# Side-chain swaps in a nanobody against a CRM domain-containing protein

The target is a bacterial CRM domain-containing protein.

Target sequence: MMINSKQRAYLRALANPYEPIIQVGKGSLTPAVKASVSEALEARELIKIRVLKNNDQDVKELASALAASVSADLVQTMGRNFILYRPNSEKPVIELPK

Starting nanobody, numbered sequentially rather than by an antibody scheme: EVQLVESGGGLVQAGGSLRLFCAASGFTFRFYDMAWLRQAPGKRREWVATITATGSTKYADSVKDRFTISRDNAKNTVSLQMNSLKPEDTAIYFCARQKGISPDRIESGFDYWGQGTQVTVSS

Predicted structure:
């Protein structure tokens, strides 16, 4: 699913006060990490993820790869944090602007 | 498959204390905000307290400074410590799971709650 620039700005503003709920260390894109991210997205739709300092991968490349692997939109990268969006499969809660 | 089971209710004198527990199963507990609701006889169910997935808390004005919500992600439990109890606190107390995101919203819907545990405060 692709979000437009207006929707992206709305999601950035909504996620601004969030604390990271998942931290990604060495080993990055394991099946366990992907499963945790997918479960967190199903629970919350919009999440902030932190890339730990012991992970030396490029954050933007890691965020893009993880987003693709869980069928999420990458909303923003900010230093070692990034924000993913995926509406709940049964009962979406976040209403995106048109 | 999602289950929330409350316990710890009972009869207590005004001014006393009780601690309620909620055991959660069937979902990844640490990703969800959790709440306590209550329903007094003849009244609508009302929100009491929320604890977010990351540990932030918020309380209804009527219980602020007397009740403390907490969670233990290792044991998949939510607790409600209730101090300085009043007869007005008499109700069935329900543990509830928050639907979707809700870092600061108290009016967000809840998608699951338990059978409840009775708290009765006598004068």

All structures and effects on binding here are computed, so they are plausible guesses rather than measurements.

## Round 1: F31M

Problem: Is any binding benefit predicted from F31M, in the nanobody's CDR1 loop?

Solution: None. It is a large predicted liability. In the parent, meaning the best design so far, F31 rests against target I21, I22, S36, E39 and A40, and its backbone hydrogen-bonds to target R44. With methionine, no reliable bound pose emerges. A flexible chain probably cannot fill this patch as a flat, rigid ring does, and F31 stays.

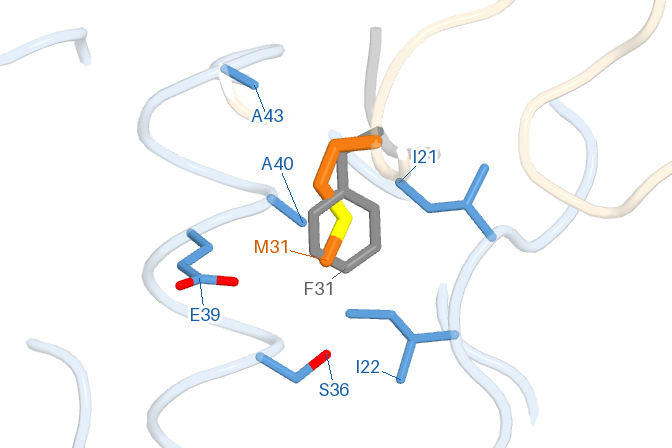
F31M beside target I21, I22, S36, E39, A40 and A43, with the old side chain gray, the new one orange and target residues blue. The close-ups each come from a single predicted structure, whose polar contacts are dashed; the discussion ignores those that don't recur across predictions.

## Round 2: T54A

Problem: Is the T54A variant, altered in CDR2, expected to lose affinity for the target?

Solution: Yes, predicted affinity is lost. The parent's T54 lies against target E19 and hydrogen-bonds to it. Alanine is smaller and has no hydroxyl to offer, which may be why the variant cannot be placed with confidence. T54 is kept.

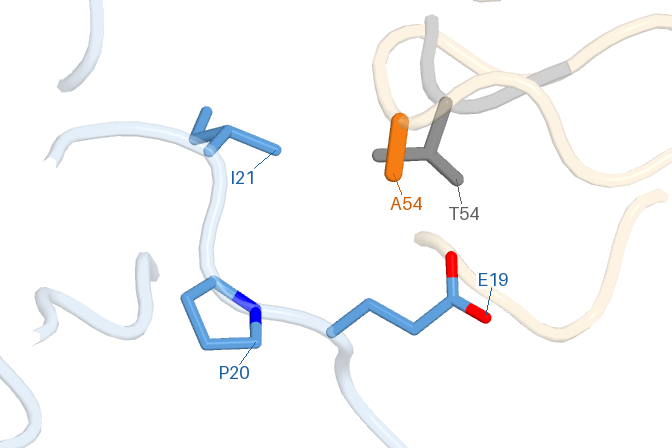
T54A near target E19, P20 and I21.

## Round 3: R30N

Problem: Is the variant with R30N in CDR1 predicted to be the better binder?

Solution: No, it is predicted to be far worse. The parent's R30 only grazes target I21, yet asparagine leaves the binding pose uncertain. So light a contact does not explain so large a loss. The parent stands.

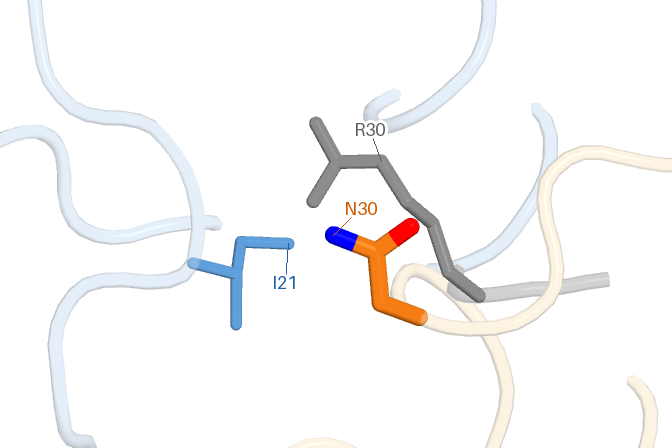
R30N next to target I21.

## Round 4: Y32L/D33W

Problem: Does the CDR1 pair Y32L/D33W bring any predicted binding benefit?

Solution: None. The pair is a predicted liability. In the parent, Y32 leans on target A43 and D33 forms a salt bridge with target R44, whereas the variant has no dependable pose. Losing the tyrosine ring or trading a charge for a bulky indole could each hurt, but their effects cannot be separated. Both swaps are dropped.

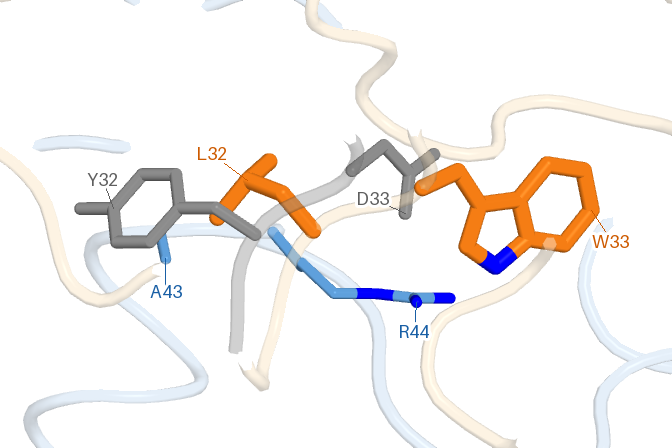
Y32L/D33W with target A43 and R44.

## Round 5: F31R/I101L

Problem: Does F31R/I101L, spanning CDR1 and CDR3, cost predicted affinity?

Solution: Yes, the predicted loss is large, and no convincing complex forms. Arginine puts a charge where the parent's F31 meets largely nonpolar target residues. Leucine changes the branching of I101, which contacts target L14, Y18, R44 and I94. Round 1 makes position 31 a suspect, but neither swap is isolated and neither is kept.

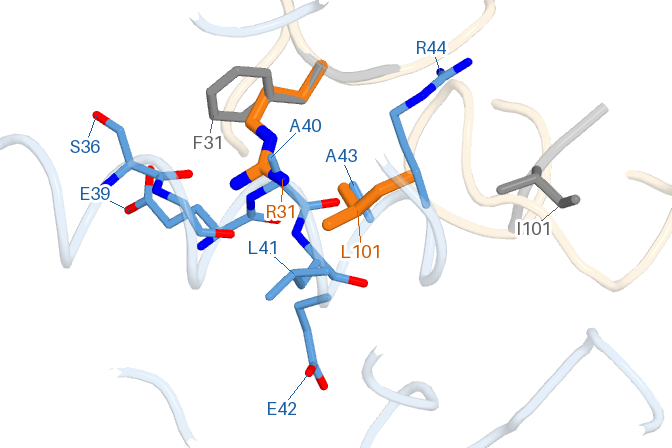
F31R/I101L laid onto the parent's pose, with target residues including S36, E39, A40 and R44.

## Round 6: P103I

Problem: Is P103I, in CDR3, predicted to make a better binder?

Solution: No, the prediction is far worse. The parent's P103 makes no lasting contact with the target, so lost contacts do not account for the variant's uncertain placement. Proline restricts the backbone and may hold CDR3 in a useful shape. P103 remains.

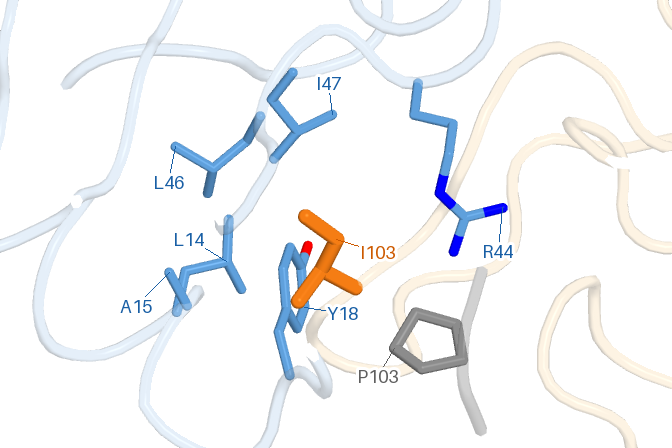
P103I laid onto the parent's pose, near target L14, A15, Y18, R44, L46 and I47.

## Round 7: T52S

Problem: Is any binding benefit expected from T52S, in CDR2?

Solution: No benefit and no harm are predicted. Neither threonine nor serine steadily touches the target here. The swap keeps the hydroxyl and removes a methyl group that appears dispensable. The parent continues with T52.

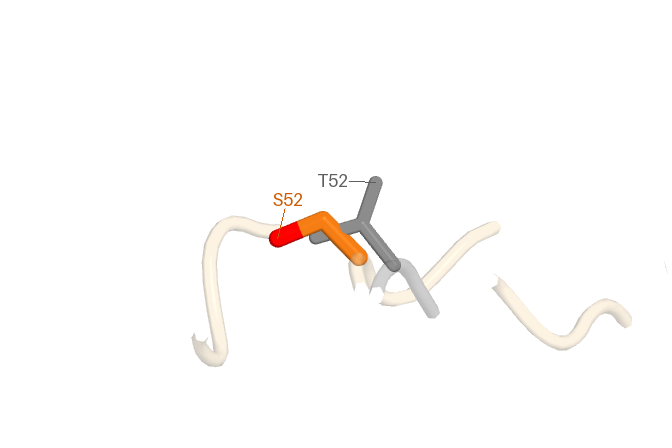
T52S, with no target residue close enough to be drawn.

## Round 8: F31H

Problem: Does the variant with F31H in CDR1 lose modelled affinity?

Solution: Yes, modelled affinity falls sharply, and the pose becomes unreliable. Histidine keeps a flat ring, but it is smaller and more polar than phenylalanine. The patch around target I21, I22 and A40 seems to need a hydrophobic surface as well as a ring shape. F31 stays.

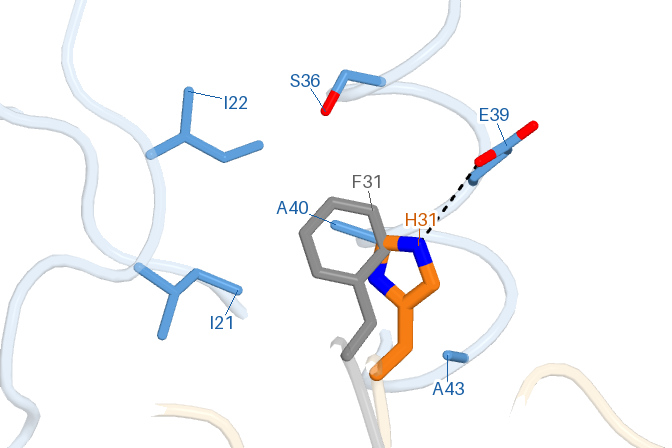
F31H among target I21, I22, S36, E39, A40 and A43.

## Round 9: T28Y/F31M

Problem: Is the CDR1 variant T28Y/F31M predicted to bind better than the parent?

Solution: No, it is predicted to bind far worse, with no trustworthy pose. The parent's T28 hydrogen-bonds to target E39, and tyrosine would hold its hydroxyl much farther out. F31M alone already causes a large loss, so this round shows only that T28Y fails to rescue it. Neither swap goes forward.

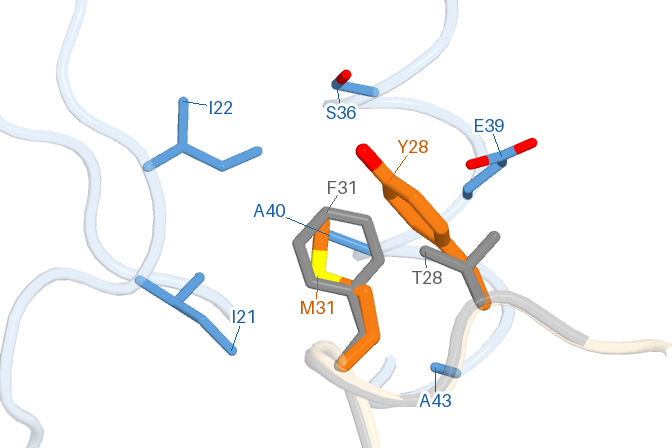
T28Y/F31M laid onto the parent's pose, beside target I21, I22, S36, E39, A40 and A43.

## Round 10: I101Q

Problem: Is any binding benefit predicted from I101Q, in CDR3?

Solution: Yes, a large predicted benefit. The parent's I101 sits against target L14, Y18, R44 and I94. Glutamine keeps the packing with target Y18 and R44, and adds hydrogen bonds to the target backbone at R44 and L46 and to the R44 side chain. In this pose, its amide seems to satisfy polar groups that isoleucine cannot. The variant becomes the parent.

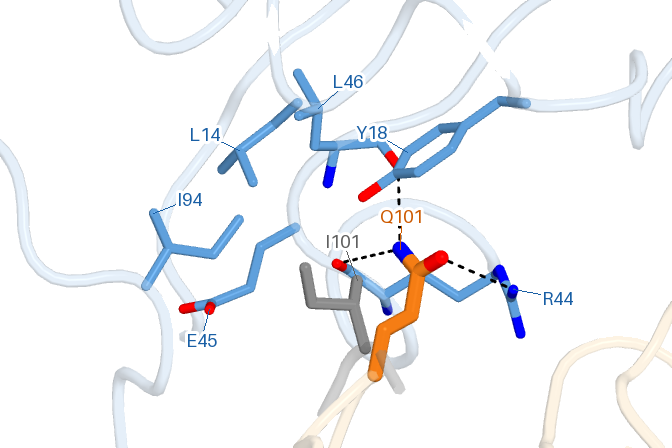
I101Q with target L14, Y18, R44, E45, L46 and I94.

## Round 11: F31E

Problem: Is affinity expected to fall with F31E, in CDR1?

Solution: Yes, a steep fall is expected, and the nanobody has no well-defined placement. Glutamate would bring a negative charge to the mostly nonpolar patch that F31 covers, close to target E39. Both burying that charge and repulsion between the acids are plausible costs. The parent keeps F31.

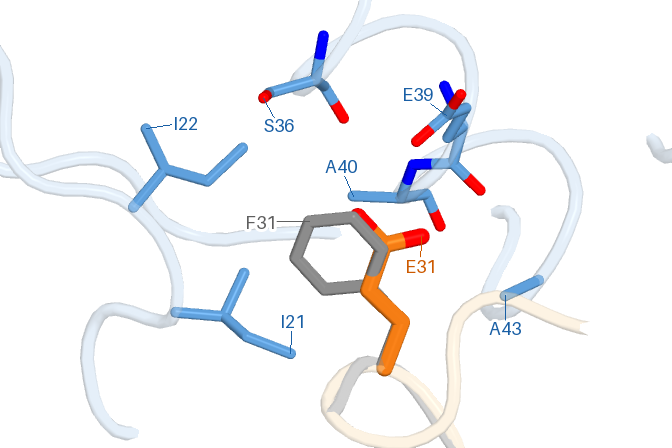
F31E laid onto the parent's pose, among target I21, I22, S36, E39, A40 and A43.

## Round 12: I106R

Problem: Is the variant with I106R in CDR3 predicted to be the better binder?

Solution: Yes, it is predicted to be better. Neither side chain makes a steady target contact, although the nanobody's Q101 gains a hydrogen bond to target Y18. The effect is presumably indirect, with arginine perhaps suiting the solvent better or adjusting the loop. R106 joins Q101 in the new parent.

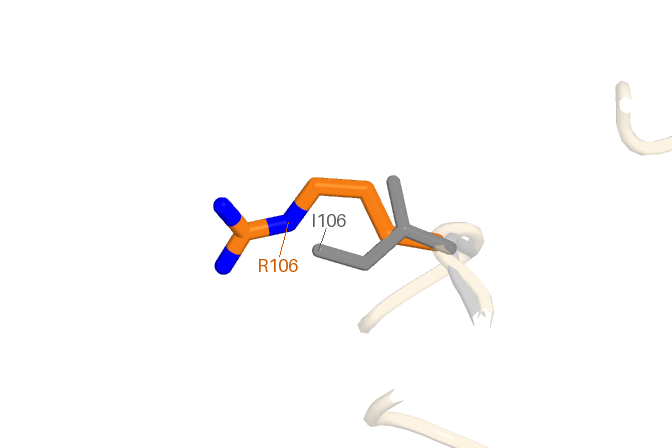
I106R, with no target residue near enough to appear.

## Round 13: A53E/Q101I

Problem: Does A53E/Q101I, in CDR2 and CDR3, offer any predicted binding benefit?

Solution: Yes, a benefit is predicted. Where A53 only brushes target I21 and R44, E53 lies along R44 and forms a salt bridge with it. Position 101 returns to isoleucine, giving up the glutamine's hydrogen bonds and now nestling against target R44, E45 and V93.

The pose also shifts. The nanobody gains hydrogen bonds from Y32 and the T28 backbone to target E39, and from R30 to the backbone of target I21. Its F31 no longer packs against target S36, nor its T54 against target E19.

Round 10 favors glutamine over isoleucine, so it is tempting to credit E53. However, A53E is never tried alone, and isoleucine has different neighbors in this pose. The gain belongs to the pair, and both swaps enter the parent alongside R106.

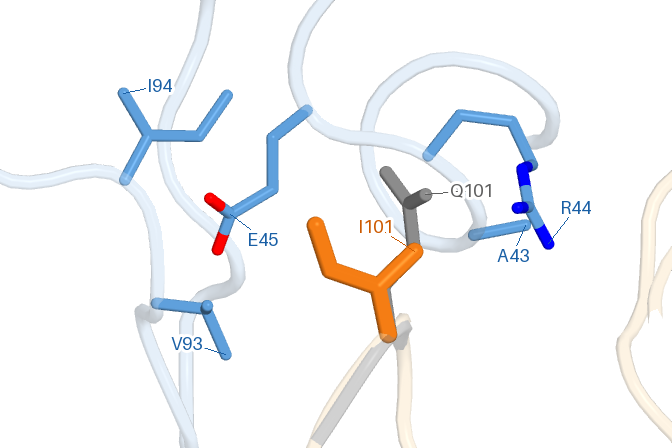
Q101I, with the old binder laid onto the new pose, near target A43, R44, E45, V93 and I94.

## Round 14: D104S

Problem: Does the variant with D104S in CDR3 lose predicted affinity?

Solution: Yes, predicted affinity drops. The parent's D104 forms a salt bridge with target K91, while serine makes no persistent contact. A neutral hydroxyl is evidently a poor substitute for a carboxylate opposite this lysine, and the lost charge pair is the likely cause. D104 is retained.

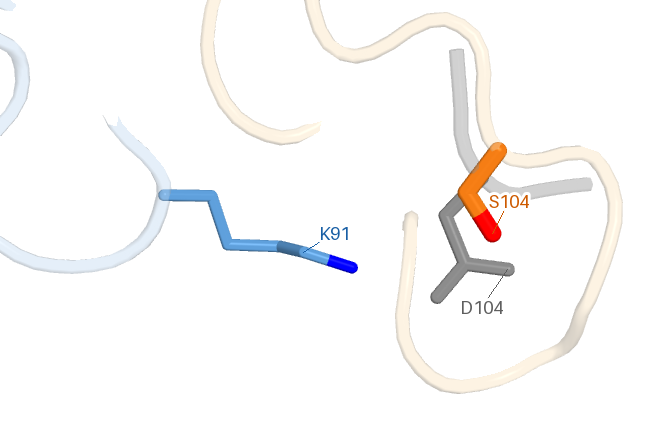
D104S beside target K91.

## Round 15: T28I

Problem: Is T28I, in CDR1, predicted to give the better binder?

Solution: No, it is predicted to be worse. T28 hydrogen-bonds to target E39 through both backbone and side chain. Isoleucine preserves the backbone bond and rests against target S36 and E39, but has no hydroxyl. The added packing apparently does not repay the lost polar bond, so T28 stays.

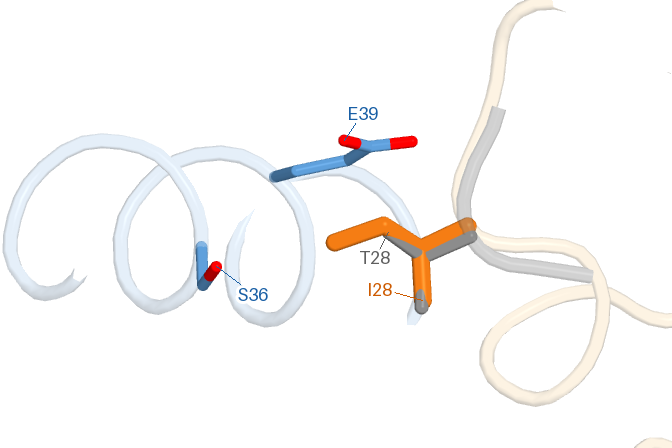
T28I with target S36 and E39.

## Round 16: G100I

Problem: Is there any computed binding benefit from G100I, in CDR3?

Solution: None. It is a severe predicted liability. The parent's G100 just skims target E42, A43 and N88, and with isoleucine no credible pose is found. There may be no room for a branched side chain, or the loop may need backbone angles that glycine adopts most easily. G100 is kept.

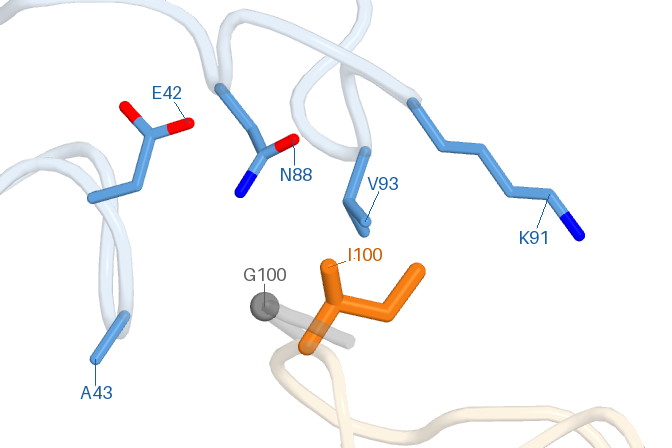
G100I near target E42, A43, N88, K91 and V93.

## Round 17: F31P

Problem: Is the variant with F31P in CDR1 expected to lose affinity?

Solution: Yes, a large loss is expected, and the bound arrangement is uncertain. Proline removes the aromatic ring that covers target I21, I22, E39 and A40. It also constrains the backbone, which might disturb this position's hydrogen bond to target R44. The parent is unchanged.

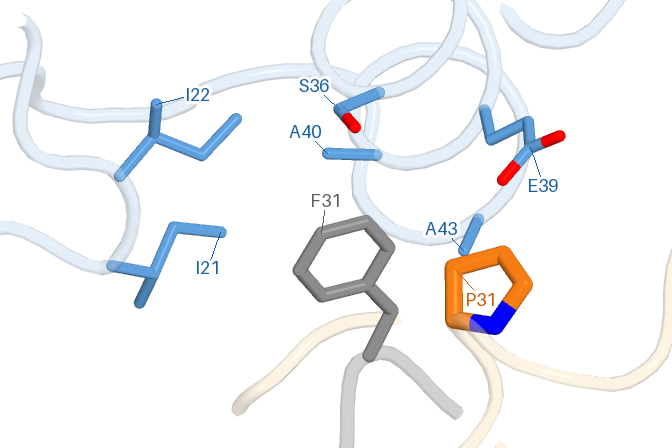
F31P among target I21, I22, S36, E39, A40 and A43.

## Round 18: R30W

Problem: Is the variant with R30W in CDR1 predicted to be the better binder?

Solution: No, it is predicted to be worse. In this parent, R30 hydrogen-bonds to the backbone of target I21, whereas tryptophan makes only glancing contact with that residue. The lost bond may contribute, but R30 also matters in round 3, before that bond appears, so its charge or reach may play a wider role. R30 stays.

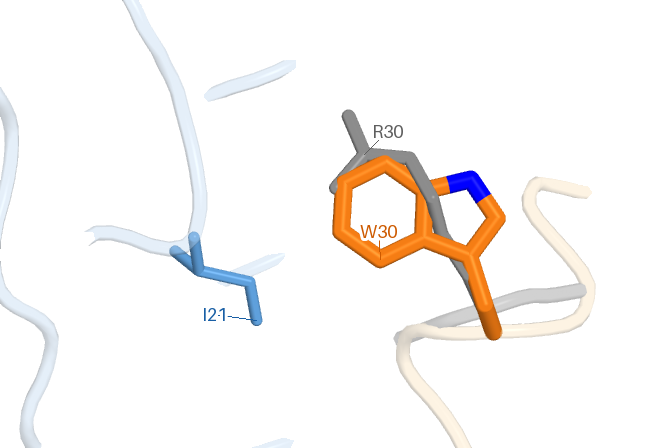
R30W next to target I21.

## The best design

The best design overall comes from round 13 and is predicted to bind far better than the start. It carries A53E/I106R, with position 101 back at its starting isoleucine.

Final sequence: EVQLVESGGGLVQAGGSLRLFCAASGFTFRFYDMAWLRQAPGKRREWVATITETGSTKYADSVKDRFTISRDNAKNTVSLQMNSLKPEDTAIYFCARQKGISPDRRESGFDYWGQGTQVTVSS

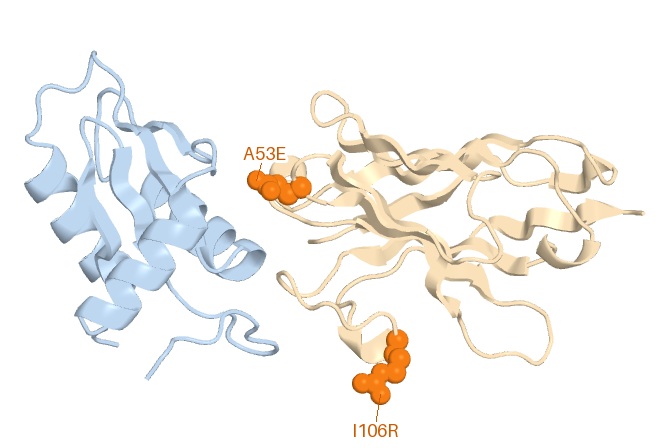
The whole final complex, with the target pale blue, the binder pale orange and the side chains that differ from the start as orange spheres.

## What this target wants from a binder

The predictions favor phenylalanine at nanobody position 31, set against target I21, I22, E39 and A40. Every variant that replaces it fares far worse. Around it, they favor hydrogen-bond donors: the hydroxyls of T28 and Y32 for target E39, and the long R30 side chain for the backbone of target I21. Threonine is also preferred to alanine at position 54, at least in the starting pose.

The best modelled interface matches the target's charges. The nanobody's acidic D33 and E53 pair with target R44, its D104 with target K91, and its K99 with target E90, while K99 and S102 also lie against target K91. Position 101 seems to depend on context: glutamine is strongly favored in the earlier pose, but isoleucine serves alongside E53 in the shifted one.

Nanobody residues with little or no target contact matter too, and the predictions favor G100, P103 and R106 in CDR3. They argue against a flexible, polar or charged residue or a proline at 31, bulk at 100, and giving up the hydroxyl at 28, the arginine at 30 or the negative charge at 104.